Interviewer: A phenylalanine on a strand of our target, a Chitinophaga DUF3347 domain-containing protein, meets both a helix and a strand of an 83-residue minibinder.

The target is: MEKVQVGQHEGDGKRENVRLINKFIIYLCPKRKEMRLKLFGMMALAGMTTLAACQQQAKPAEAGDTSRQAAYQAPYPAVFYDSLKIAMNSYYTLTQHLVAADDMKVNDAALDFKRHIDSLPADVLRSDSNIYSIVTSASGGISAELTGLLGETDIEKKRAAYHMVTDMLFDMVKATGLKSDTIYRIYCSMALGEGAYWLSPNTEIHNPYYGESMNGSCVSVTDTLRYQ

The starting binder is: DPLRNFLNFKYAIKRPLRDIRILKEKGIEFIFEALQLEIDGELYIIVNFYDKDGNPLSPPFLGKIFDAEAEKELKEFIEKIAQ

What surrounds that residue, F24?

Designer: Its strand pairs with the binder's first strand, while the binder's helices reach the target's helices. All structures and binding effects here are computed predictions, not experimental measurements. Each candidate adds substitutions to the template, the best binder so far, and is compared with it.

Interviewer: How's binding affected by F32P+E33R+L37Y+E38N?

Designer: Very negatively, in the prediction, with no reliable pose. These first-strand positions originally touch target F24, I26 and L20 and form salt bridges with K23 and R19. Proline cannot donate a backbone hydrogen bond, so strand pairing may suffer too.

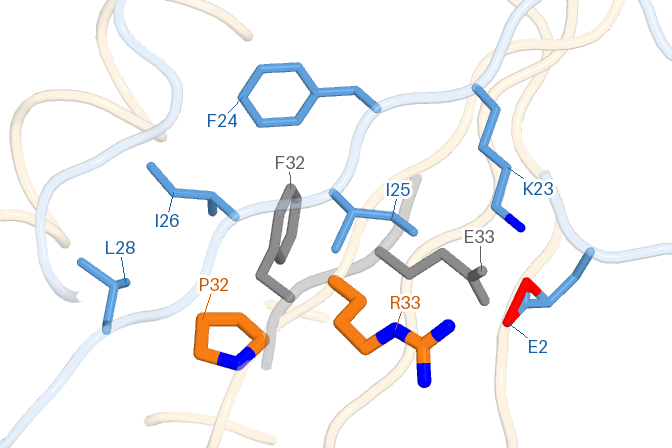
F32P+E33R overlaid on the template's pose near target K23, F24 and I26, with old side chains gray, new ones orange and target residues blue. Dashes in these pictures mark polar contacts in a single prediction; the text counts only contacts that most of the models share.

Interviewer: Does F32A+E33R improve recognition of the target?

Designer: No, predicted recognition worsens sharply, and no dependable complex emerges. Alanine removes the ring lying against target F24 and I26, and arginine puts a positive charge where glutamate pairs with target K23. Either could be responsible.

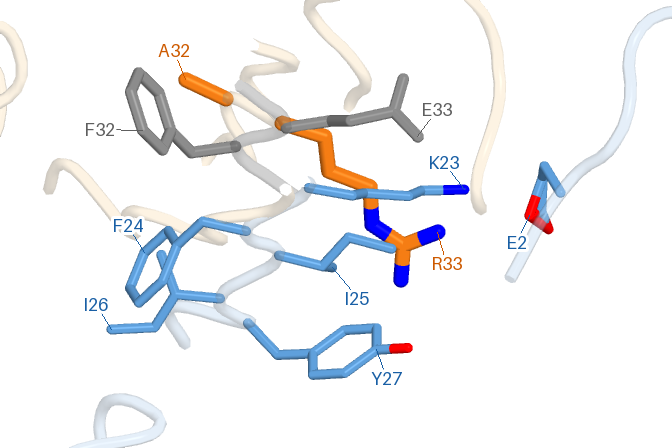
F32A+E33R overlaid on the template's pose beside target K23 through Y27.

Interviewer: What's the effect of K14R+F66S+A68P+E69S?

Designer: Negative, strongly so by prediction. In the template, K14 pairs with target D167, F66 covers target G140 and G141, A68 meets target T147, and E69 has no steady partner. The candidate's placement is too uncertain to identify a cause.

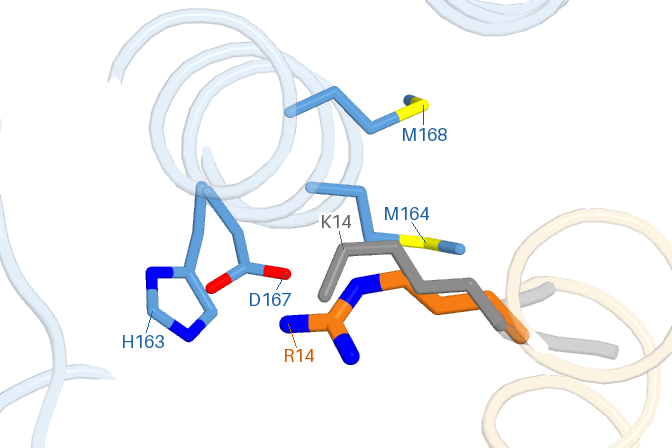
K14R near target M164, D167 and M168.

Interviewer: Characterise the effect of F66Y.

Designer: Unfavourable: modelled binding suffers. This loop residue still covers target G140 and G141, and now reaches A144 and hydrogen-bonds to the S137 backbone. Those added contacts don't explain the decline.

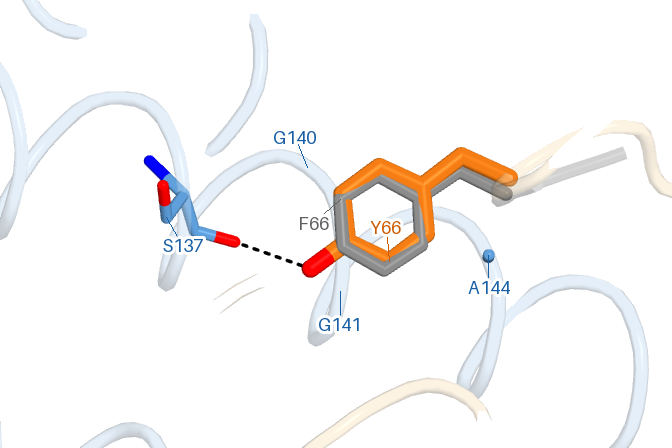
F66Y beside target S137, G140, G141 and A144.

Interviewer: How does the I46E candidate bind compared with the template?

Designer: It is predicted to bind more tightly, and becomes the template. Neither side chain at this second-strand position steadily touches the target, so contacts leave the gain unexplained.

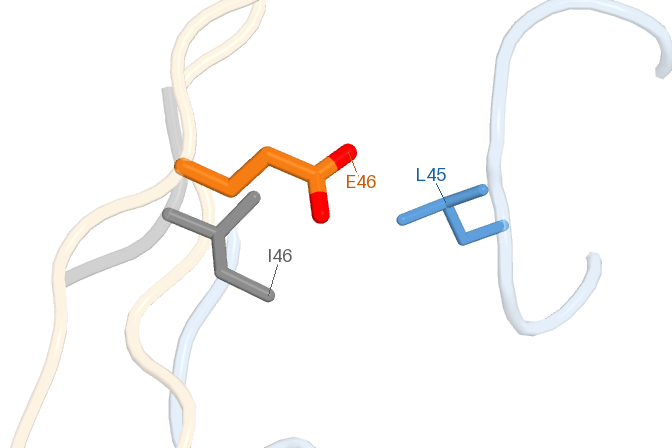
I46E with target L45.

Interviewer: How's binding affected by F32L+F66N?

Designer: Negatively, with a large predicted drop. Leucine keeps the backbone hydrogen bond to target I26 but loses F24, while asparagine only grazes target G140. Losing both aromatic contacts may be the cost.

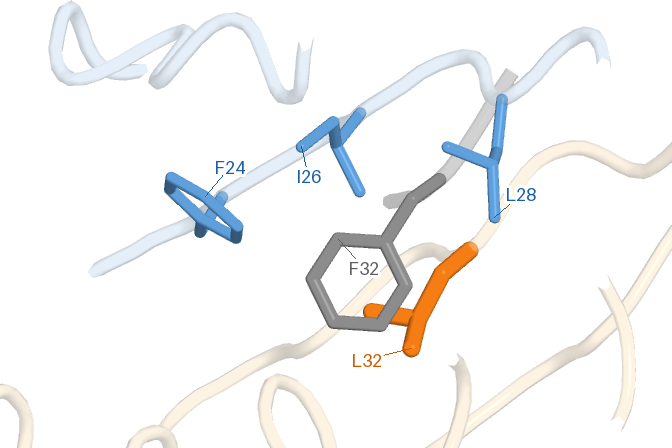
F32L near target F24, I26 and L28.

Interviewer: Does F66N+A68P+E71H+K75E improve recognition?

Designer: Yes, computed recognition improves, and all four carry forward. N66 and P68 settle against target A144. Along the binder's second helix, H71 removes a negative charge near target E145, and E75 turns repulsion from target K157 into a salt bridge, though it sits near acidic E152. Binder K72 now pairs with that E152. Better charge matching may help, but no substitution is isolated.

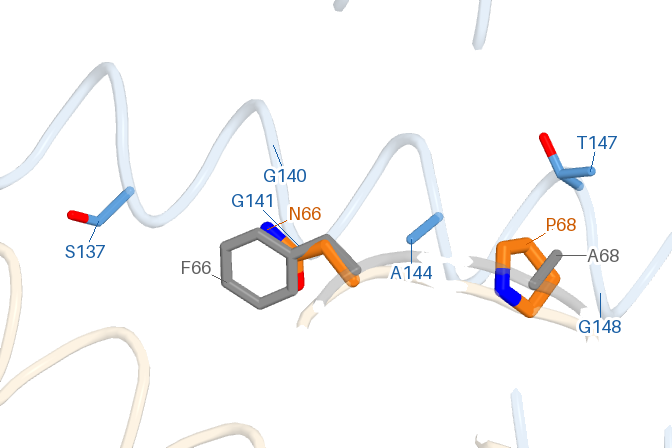
F66N+A68P near target G140, A144 and T147.

Interviewer: What's the effect of F32L alone?

Designer: Neutral, as predicted, so the template stays. Leucine again loses target F24 while holding I26. The ring appears dispensable in this setting.

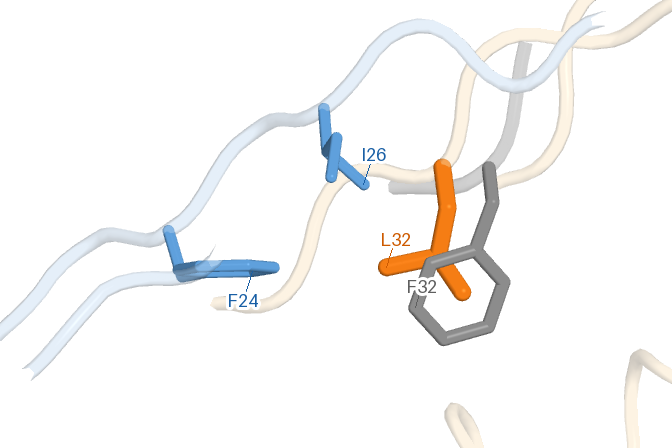
F32L beside target F24 and I26.

Interviewer: Characterise the effect of R21K+F32L.

Designer: Very unfavourable: expected binding falls steeply. On the first helix, K21 retains the salt bridge to target E194 but loses G193. L32 keeps only its backbone bond to target I26, the binder shifts, and N66 and P68 leave target A144. Conservative substitutions can apparently be costly together.

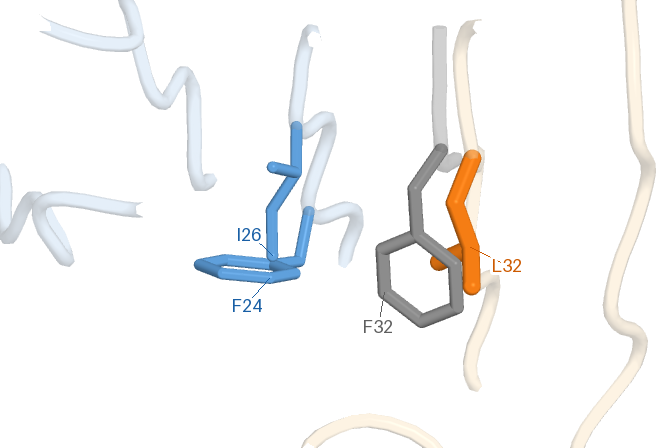
F32L with target F24 and I26.

Interviewer: How does F6Y+I13V+E38D+N66S compare with the template?

Designer: It is modelled to bind far more weakly, in a shifted pose. Y6 still just brushes target N22, and V13 still meets target F24. The shorter D38 keeps its salt bridge to target R19 but loses the packing there, and S66 lets go of target A144. Several small losses may add up.

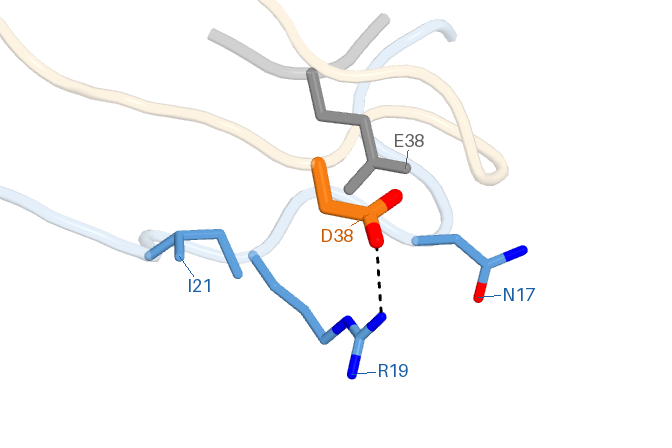
E38D near target N17, R19 and I21.

Interviewer: How's binding affected by P16I+R21K?

Designer: Positively, by prediction, making this the template. K21 keeps the bridge to target E194, and position 16 has no steady target contact before or after. Binder N8 regains a hydrogen bond to target S137, and binder R18 pairs with target E145, though binder L17 leaves F24. Replacing proline may regularise the first helix, but that is an inference from a paired change.

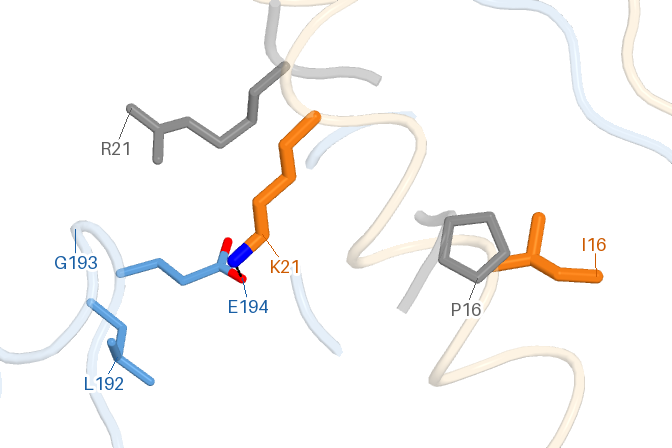
P16I+R21K with target L192, G193 and E194.

Interviewer: Does I13F+I39D improve recognition?

Designer: No, predicted recognition is much worse. Helix position 13 loses target F24, strand position 39 loses target V18, and the binder moves. The ring may be too bulky, or aspartate too polar for a valine neighbour.

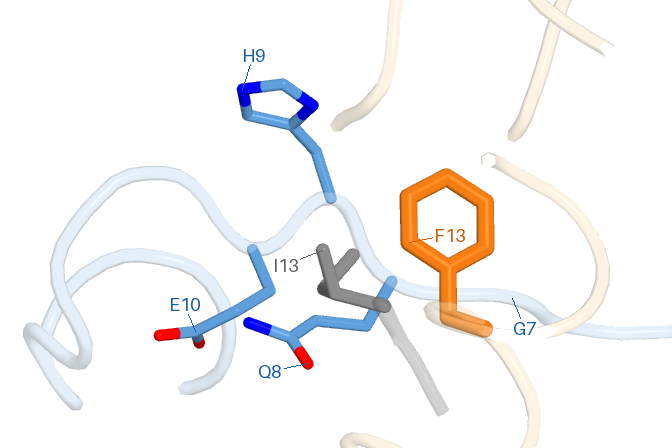
I13F near target G7, Q8, H9 and E10, with the old binder overlaid on the new pose.

Interviewer: What's the effect of F61M+H71I?

Designer: Negative, severely, with no trustworthy predicted pose. In the template, third-strand F61 has no stable target contact and H71 only skims target A144, so the interface offers little explanation.

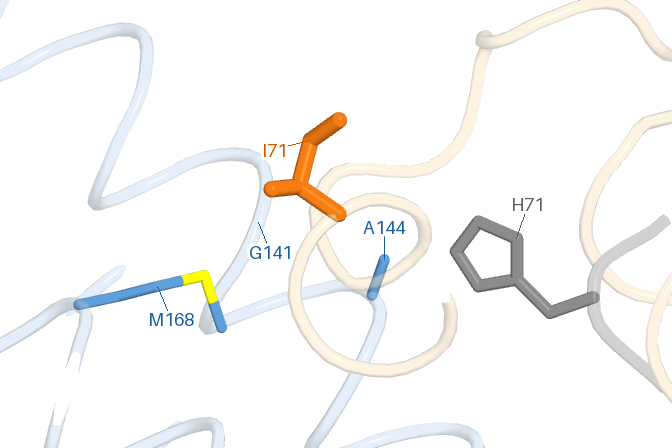
H71I overlaid on the template's pose near target G141, A144 and M168.

Interviewer: Characterise the effect of E75K.

Designer: Neutral: computed binding is essentially unaltered, and E75 stays. Lysine trades a salt bridge with target K157 for one with target E152. With opposite charges nearby, either side chain seems to find a partner.

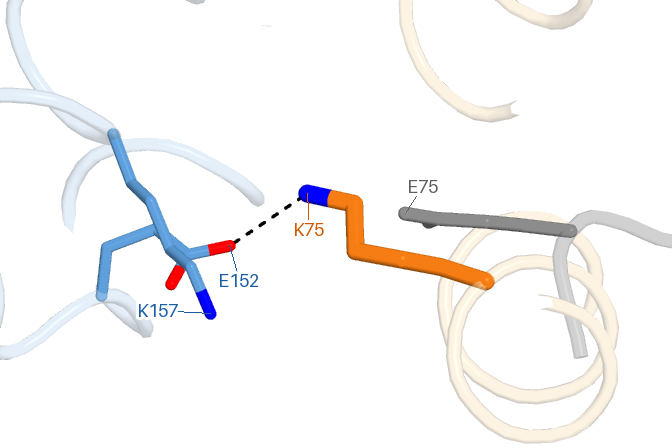
E75K with target E152 and K157.

Interviewer: How does F9N+R18N compare with the template?

Designer: It is expected to bind far more weakly, and its placement is uncertain. On the first helix, F9 lies against target N22, K23 and F24, while R18 pairs with target E145. Asparagine supplies neither a broad hydrophobic face nor a charge, so both losses could matter.

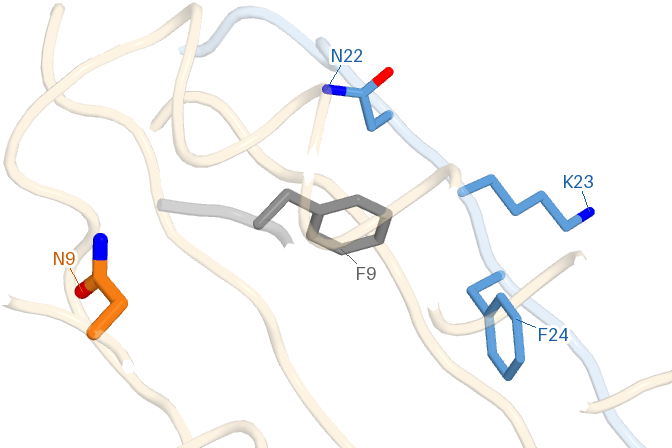
F9N overlaid on the template's pose beside target N22, K23 and F24.

Interviewer: How's binding affected by N8K+R15I+Q36K+E75S?

Designer: Very negatively, in the prediction, leaving no credible complex. The template's N8 and Q36 hydrogen-bond to target S137 and N22, and its R15 and E75 pair with target E145 and K157. Disturbing so many polar contacts at once plausibly accounts for it.

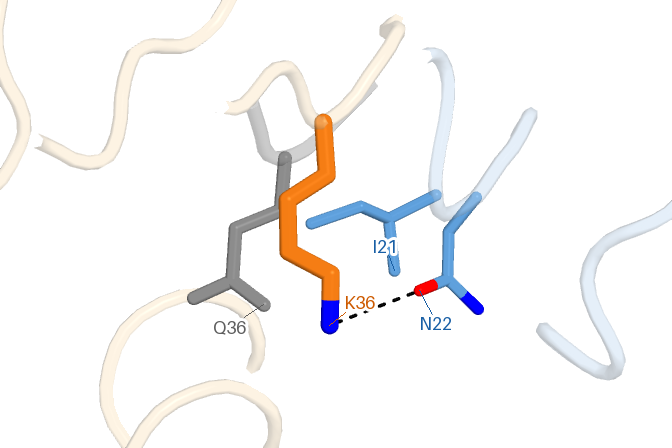
Q36K beside target I21 and N22.

Interviewer: Does G27D improve recognition?

Designer: No, predicted recognition is about the same, so glycine stays. That loop glycine hardly reaches target P30, whereas aspartate rests against target K31 and hydrogen-bonds to its backbone. Binder N66 meanwhile loses target G140, possibly offsetting the gain.

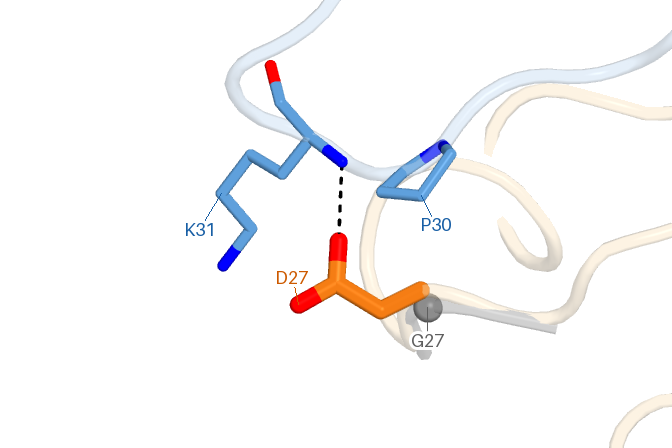
G27D near target P30 and K31, with the old binder overlaid on the new pose.

Interviewer: Which design is best overall?

Designer: The one carrying P16I+R21K+I46E+F66N+A68P+E71H+K75E. It is predicted to bind far better than the start, with a confidently modelled interface.

Its sequence is: DPLRNFLNFKYAIKRILRDIKILKEKGIEFIFEALQLEIDGELYIEVNFYDKDGNPLSPPFLGKINDPEAHKELEEFIEKIAQ

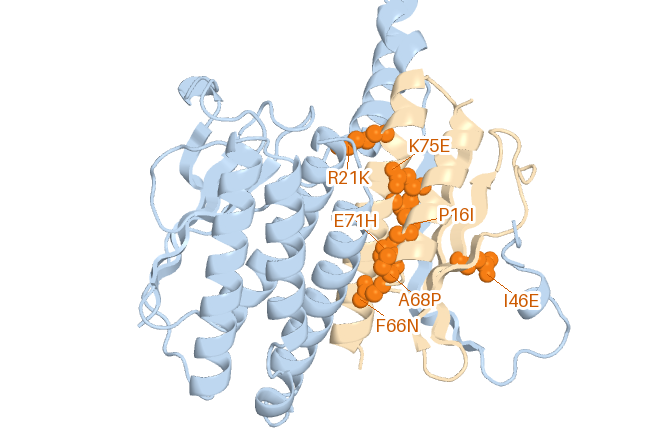
The whole final complex, with the target pale blue, the binder pale orange and side chains that differ from the start as orange spheres.

Interviewer: What does this target want from a binder?

Designer: The predictions favour a binder strand, running roughly from position 30 to 40, paired along target N17 to L28. It offers hydrophobic side chains at 32, 37 and 39, and glutamates at 33 and 38 for target K23 and R19. Binder F9, I13 and F32 gather around target F24.

They also favour a first helix with isoleucine rather than proline at 16, seen only alongside K21, and with positive side chains at 10, 14, 15, 18 and 21 facing target D171, D167, E145 and E194. Binder N66, P68 and H71 are favoured as a group near target A144, while position 75 accepts either charge.

They disfavour proline or alanine at 32 together with arginine at 33, tyrosine in place of F66, and combinations that make positions 9 or 39 polar. Most of that evidence comes from grouped substitutions, and context matters: F32L is tolerated alone, yet both candidates pairing it with another substitution are predicted to bind far worse.